Nanobody variants against Malacoplasma iowae nicotinamidase

Target, nicotinamidase from Malacoplasma iowae: MSENKVNKFYKENSALIVVDMQNDFYVGGSLEVNGIQNILKPLKILIEKAILENVKIIFTKDNHPSNHISFSKWPKHCIKSTFGSLIIDDLNQYKKDLIVHKGEEKDIENYSCFFNGNDFSELKYFLENNKINNLYFCGVAGEYCVKFSALDAKKFNFNVFLIKNAICCIDKTFDLNLIDKEIKVI

Starting nanobody, numbered sequentially along the chain: QVQLQESGGGLVQPGGSLRLSCAASGFTVSDYDMSWVRQAPGEGREWVSSILKRRGITFYAKSVKGRFTIARDNVKNTLYLLMDSLKSDDTAVYYCAKFDPESRSFKVSWGQGTQVTVSS

Predicted complex (target, then binder):
Amino acid sequence: MSENKVNKFYKENSALIVVDMQNDFYVGGSLEVNGIQNILKPLKILIEKAILENVKIIFTKDNHPSNHISFSKWPKHCIKSTFGSLIIDDLNQYKKDLIVHKGEEKDIENYSCFFNGNDFSELKYFLENNKINNLYFCGVAGEYCVKFSALDAKKFNFNVFLIKNAICCIDKTFDLNLIDKEIKVI
Amino acid sequence: QVQLQESGGGLVQPGGSLRLSCAASGFTVSDYDMSWVRQAPGEGREWVSSILKRRGITFYAKSVKGRFTIARDNVKNTLYLLMDSLKSDDTAVYYCAKFDPESRSFKVSWGQGTQVTVSS
Repeated sequence: MSENKVNKFYKENSALIVVDMQNDFYVGGSLEVNGIQNILKPLKILIEKAILENVKIIFTKDNHPSNHISFSKWPKHCIKSTFGSLIIDDLNQYKKDLIVHKGEEKDIENYSCFFNGNDFSELKYFLENNKINNLYFCGVAGEYCVKFSALDAKKFNFNVFLIKNAICCIDKTFDLNLIDKEIKVI
Repeated sequence: QVQLQESGGGLVQPGGSLRLSCAASGFTVSDYDMSWVRQAPGEGREWVSSILKRRGITFYAKSVKGRFTIARDNVKNTLYLLMDSLKSDDTAVYYCAKFDPESRSFKVSWGQGTQVTVSS
């Protein structure tokens, strides 16, 4: 008996959302999330399970103009058409059913991957067209883009799961369980 | 109502020190991410430093790291920028900013700014 066949991780009609695994957030980047290297292996395992279980794999990216409003709070990062904005090389080998860009309008910060500027991103439409009900979030940062994406997902009536060992927070004391009572931390 | 008032700027010689203050009302400084941003004449705004809510994790621009310190005083409800080893390139209007990430779009509240001039 194959343990892989009986050990399904994802619920039916699921998507894995890999949030902002980009060079500027990674080791040596301009806005490195301390400890981000520790989620790489768990994150690869999640992607490989998603491939095996035929789960949609979605990557999100900050994709800022050079004068973006977020640079009043953070170092310059993830500027469109720069190395910093690229998804980290360790994840290039995996298929991506959708790549969602956010934060492209100068005066608007989009922590949530459901929006780009003042409009919905492609994400909500893609999820509805594929009849997806269950969203699994990983990536960075836990108390910013991951949190706000998860809260929007709940608001739009998705079942939301946060995969703790594949999420990295800037604040190591941040408790993912406190984001929302109906959002499951696994 | 949210208000931010900067003070403590002035004329200082190279190598000198200043402490900028940003007095906050209408919110508690430790509940929000906050930053200092500066603007030199004829230039765009340049991020200087940030302090995150709760634990107060700090970030610094490369140009000021080791010379400037961001801090807050929860009793006085005030954000500070302690500036040491000032250089002529530090001449600018300094603004404090408060960030509210609880909307679909990010809200920034700005102070009025305080002038720092570094010249011999």

All structures and binding effects here come from computation rather than measurement.

Status of Asp33Tyr: predicted affinity greatly diminished versus the current lead, which is the starting design. In CDR1, Asp33 forms a salt bridge with target Lys73 and a hydrogen bond to target Tyr144. The variant has no reliable bound model, plausibly because tyrosine removes the complementary charge and adds bulk.

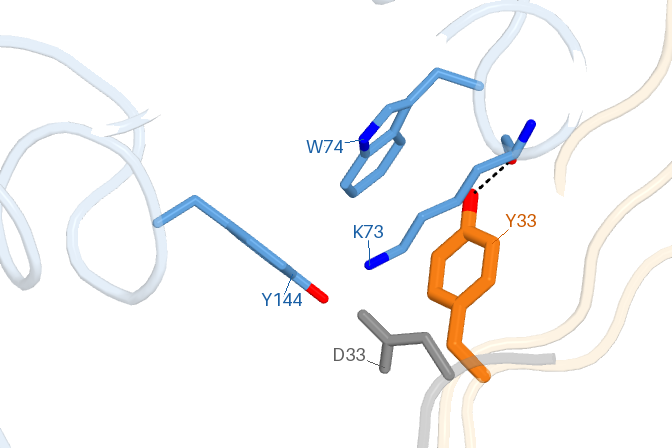
Asp33Tyr, with the old side chain gray, the new one orange, and target Lys73, Trp74 and Tyr144 blue. These views use one predicted model apiece and draw its polar contacts as dashes; only those that persist from model to model count as bonds in the text.

The next trial is Phe99Met, and predicted affinity worsens. Both side chains at this CDR3 position rest against target Ser72 and Lys73, so the contacts do not explain the drop. A rigid ring may fill the space better than a flexible chain.

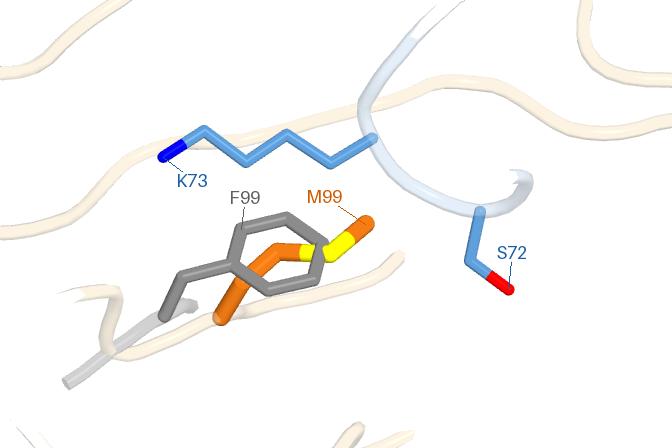
Phe99Met beside target Ser72 and Lys73.

Carrying Leu52Tyr, the nanobody is expected to bind far more weakly than the current lead. Leu52 in CDR2 makes a hydrophobic contact with target Trp74, whereas the variant cannot be placed with confidence. The site may lack room for an aromatic ring.

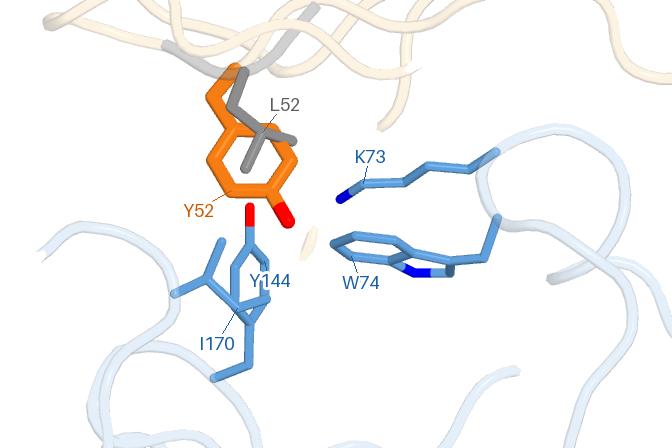
Leu52Tyr with target Lys73, Trp74, Tyr144 and Ile170.

Ser35Tyr sharply weakens predicted binding. The hydroxyl of Ser35 in CDR1 hydrogen-bonds to the backbone of target Ser72. Tyrosine holds its hydroxyl much farther out, probably too far for such a close approach, and no dependable complex emerges.

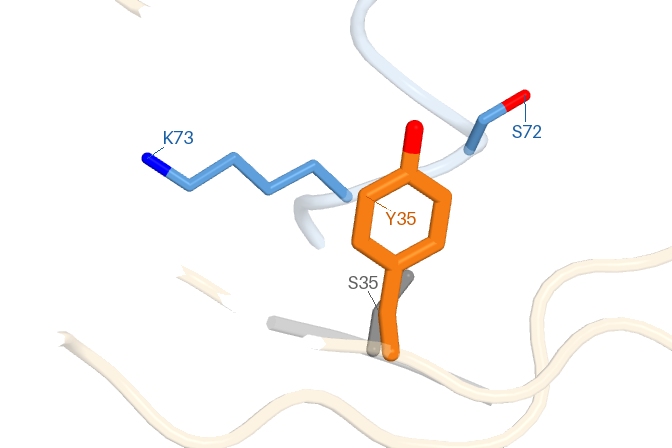
Ser35Tyr near target Ser72 and Lys73.

Status of Ser50Arg + Ile57Leu: computed affinity far below that of the current lead. In CDR2, Ser50 hydrogen-bonds to the backbone of target Lys73, and Ile57 lies against target Ile170 and Asp171. The variant's binding mode is uncertain, and this trial alone cannot separate the two substitutions.

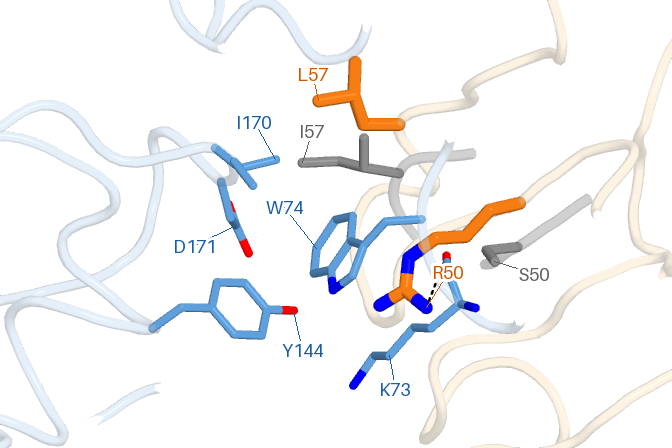
Ser50Arg + Ile57Leu with target Lys73, Trp74, Ile170 and Asp171.

With Leu52Trp + Phe99Tyr, predicted affinity worsens greatly. Binder Leu52 and Phe99 together cover target Ser72, Lys73 and Trp74, and enlarging both leaves no convincing bound arrangement. Crowding at position 52 would agree with Leu52Tyr, but either substitution could be responsible.

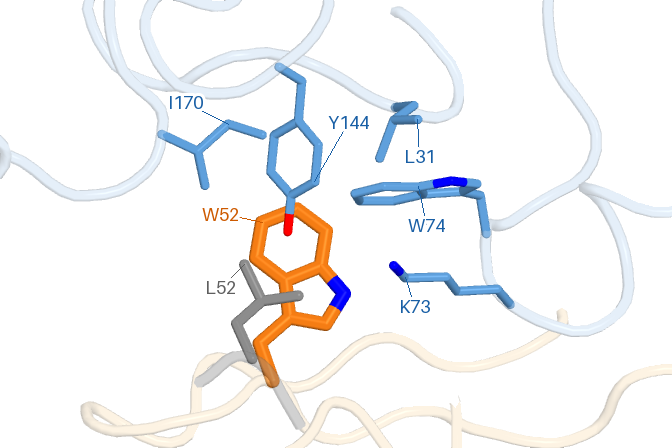
Leu52Trp among target Leu31, Lys73, Trp74, Tyr144 and Ile170.

Carrying Arg55Tyr, the nanobody is predicted to bind about as well as the current lead. Tyrosine keeps this CDR2 position against target Asp171 and Thr173 but gives up the salt bridge to Asp171. That charge pair may add little, or the ring may compensate. Arg55 stays.

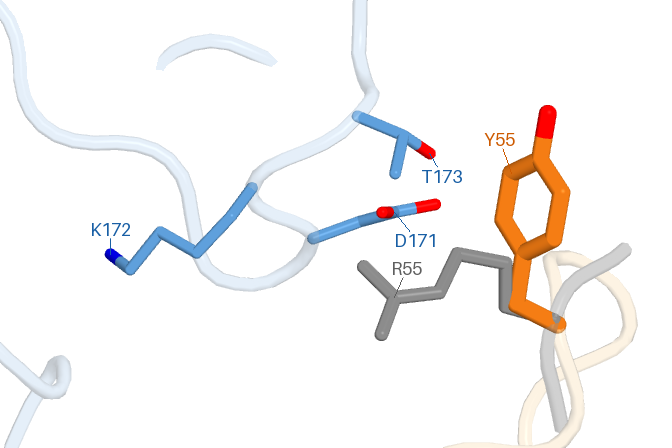
Arg55Tyr beside target Asp171, Lys172 and Thr173.

Ile57Leu has essentially no effect on predicted binding and is not carried forward. Leucine preserves the contacts with target Ile170 and Asp171, while binder Glu102 gains a salt bridge to target Lys147. This points to Ser50Arg as the likely cause of the earlier pair's large loss, perhaps because arginine cannot fit where serine meets the target backbone.

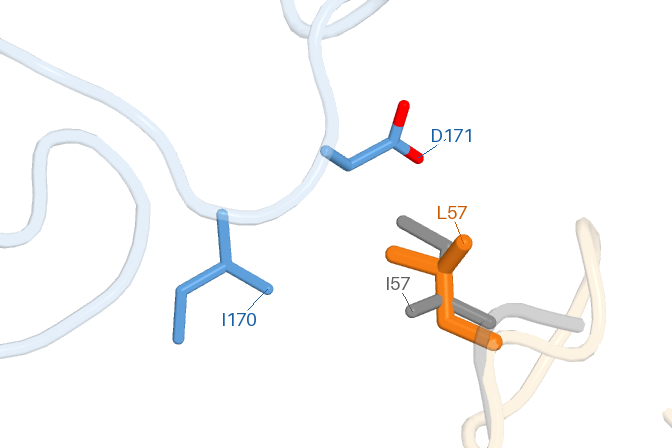
Ile57Leu against target Ile170 and Asp171.

Status of Arg104Asn: predicted affinity improved over the current lead. Arg104 in CDR3 touches target Phe115 but puts a positive charge near target Lys155. Neutral Asn104 hydrogen-bonds to the backbone of target Tyr111 and Ser112, including a main-chain pairing with Tyr111, and contacts Ser112 and Phe148. Binder Ser105 also gains a hydrogen bond to the backbone of target Glu109. Relief of repulsion and the new bonds may both contribute. This variant becomes the current lead.

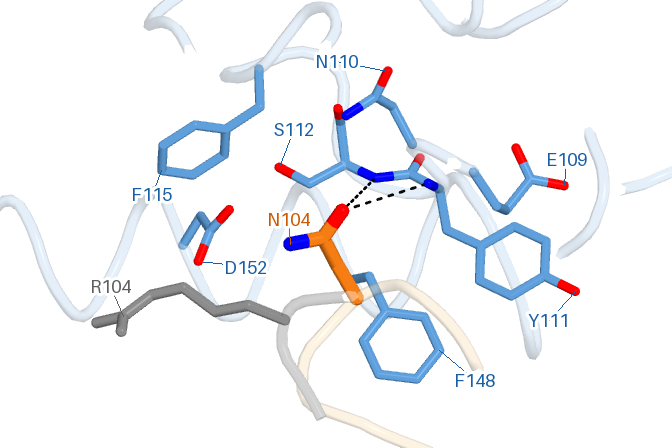
Arg104Asn, with the old binder laid onto the new pose, near target Glu109, Tyr111, Ser112, Phe115 and Phe148.

Next is Phe99Tyr, and predicted affinity falls steeply. Tyrosine keeps the packing against target Ser72 and Lys73 and adds hydrogen bonds to both, but binder Asn104 loses its bonds to target Tyr111. Accommodating the hydroxyl may displace CDR3, or burying it may cost more than its bonds repay.

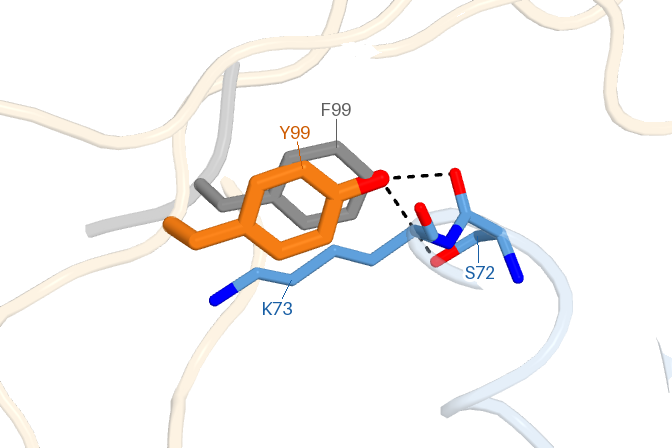
Phe99Tyr with target Ser72 and Lys73.

Carrying Ile57Val, the nanobody is expected to be a weaker binder than the current lead. The shorter valine still meets target Asp171 but no longer reaches Ile170. Among other shifts, binder Arg55 loses its salt bridge and Asn104 leaves target Phe148. Since leucine is tolerated, reaching Ile170 seems more important than how the side chain branches.

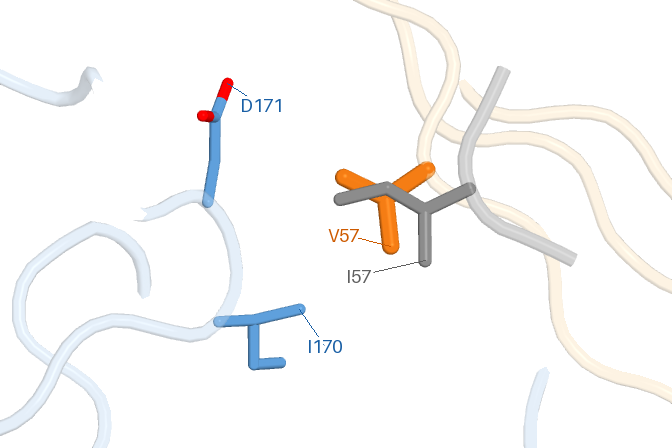
Ile57Val near target Ile170 and Asp171.

Ser103Thr weakens modelled binding. Ser103 in CDR3 only grazes target Phe148, and threonine makes no consistent contact, while neighboring Asn104 loses a hydrogen bond to the backbone of target Tyr111. The effect may be indirect, with the branched side chain altering the loop's shape.

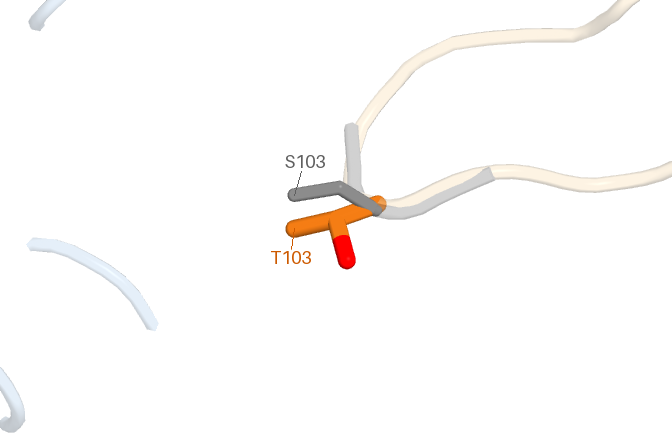
Ser103Thr, with no target residue close enough to be drawn.

Status of Arg54Tyr: computed affinity improved over the current lead. Arg54 in CDR2 has no stable partner, whereas tyrosine settles against target Glu143, Tyr144, Asp171 and Phe174. Binder Leu52 also reaches target Ile170, and Asp33 regains its hydrogen bond to target Tyr144. These gains apparently outweigh the loss of Asn104's bonds to target Tyr111 and the approach of binder Lys53 to the like charge of target Lys147. The substitution joins Arg104Asn in the current lead.

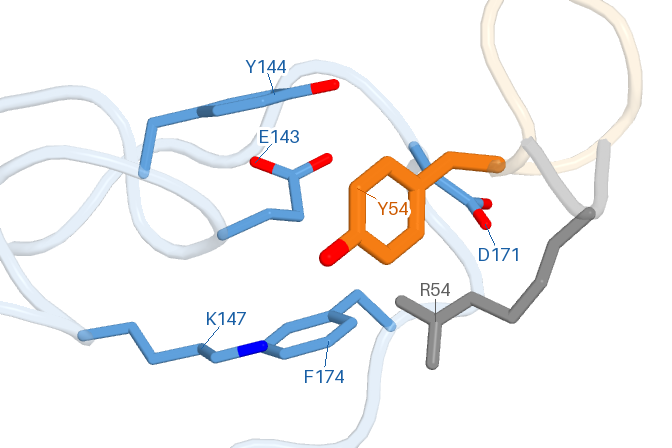
Arg54Tyr, with the old binder laid onto the new pose, among target Glu143, Tyr144, Lys147, Asp171 and Phe174.

With Glu102Ser + Phe106Ile, both in CDR3, predicted affinity improves. Position 102 stays peripheral, brushing target Phe148 and now Tyr111. Ile106 keeps phenylalanine's contacts with target Ile69 and Glu109 but not Lys73. Binder Ser103 and Ser105 gain main-chain hydrogen bonds with target Tyr111 and Glu109, respectively. Smaller side chains may let the backbones pair more closely, though neither substitution can be credited alone. Both are carried forward.

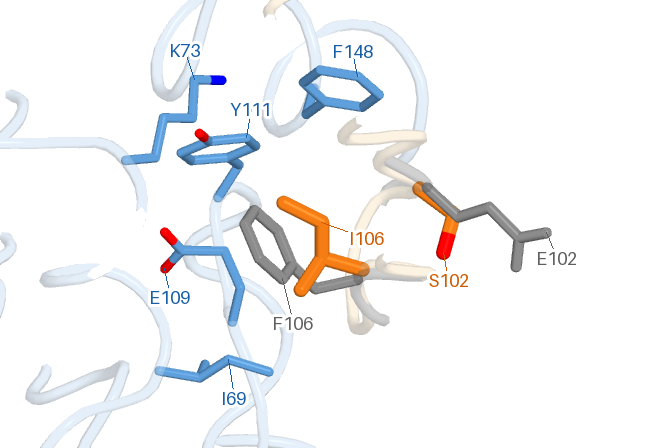
Glu102Ser + Phe106Ile with target Ile69, Lys73, Glu109, Tyr111 and Phe148.

Carrying Tyr54Phe + Arg55Asn, the nanobody is predicted to bind more weakly than the current lead. In the lead, Tyr54 supplements its packing with a hydrogen bond to target Lys147, but Phe54 makes no lasting contact. Asn55 hydrogen-bonds to target Asp171 and Thr173, which Arg55 lies against. The tyrosine hydroxyl may anchor the ring, although the paired change leaves this unproven.

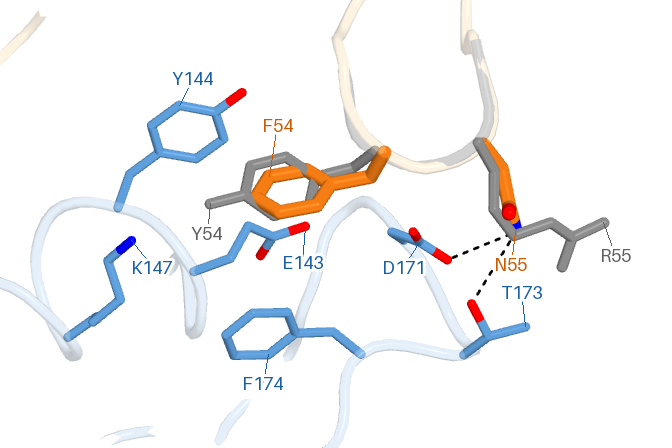
Tyr54Phe + Arg55Asn near target Tyr144, Lys147, Asp171, Thr173 and Phe174.

Arg55Phe + Ser105Met greatly weakens predicted binding. Phe55 keeps contact with target Asp171 but loses Thr173. Met105 merely skims target Ile108, Glu109 and Asn118, and the main-chain bonds from binder positions 103 and 105 to target Glu109, Tyr111 and Ser112 disappear. Because position 55 tolerates tyrosine in an earlier trial, disruption of CDR3 is the likelier cause, though Ser105Met is not tested alone.

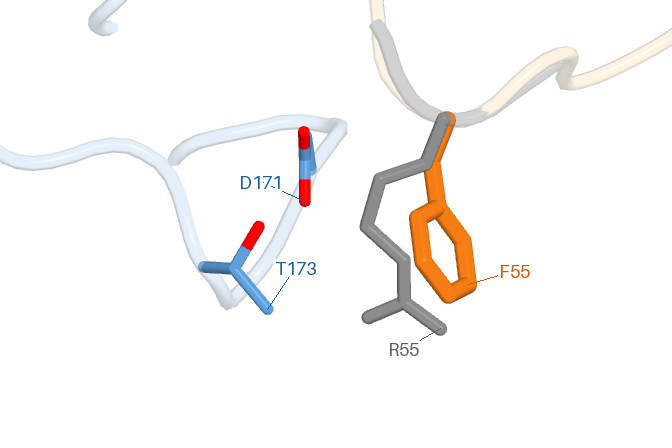
Arg55Phe beside target Asp171 and Thr173.

The best design carries Arg54Tyr + Glu102Ser + Arg104Asn + Phe106Ile and is predicted to bind far better than the start: QVQLQESGGGLVQPGGSLRLSCAASGFTVSDYDMSWVRQAPGEGREWVSSILKYRGITFYAKSVKGRFTIARDNVKNTLYLLMDSLKSDDTAVYYCAKFDPSSNSIKVSWGQGTQVTVSS

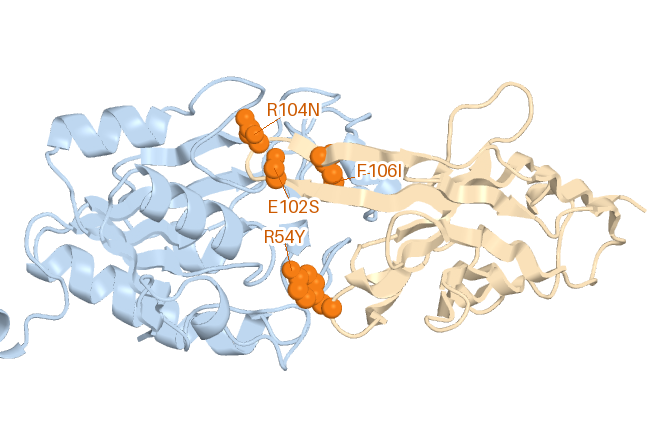
The whole final complex, with the target pale blue, the binder pale orange and side chains that differ from the start as orange spheres.

The predictions favor a close fit around target Ser72 to Pro75: acidic Asp33 for target Lys73, small Ser35 and Ser50 for the backbone, and hydrophobic packing from Leu52 and Phe99 alongside the unvaried Val37, Trp47, Phe59 and Trp110. In CDR2 they also favor tyrosine at 54 and an aliphatic residue at 57 long enough to reach target Ile170, while a positive charge at 55 appears optional. In CDR3 they favor compact, neutral polar residues at 102 to 105 together with Ile106, a combination whose backbone pairs with target Glu109, Tyr111 and Ser112. They argue against bulky residues at 33, 35 and 52, and probably at 50 and 105, as well as methionine or tyrosine at 99, threonine at 103, and arginine at 104 near target Lys155.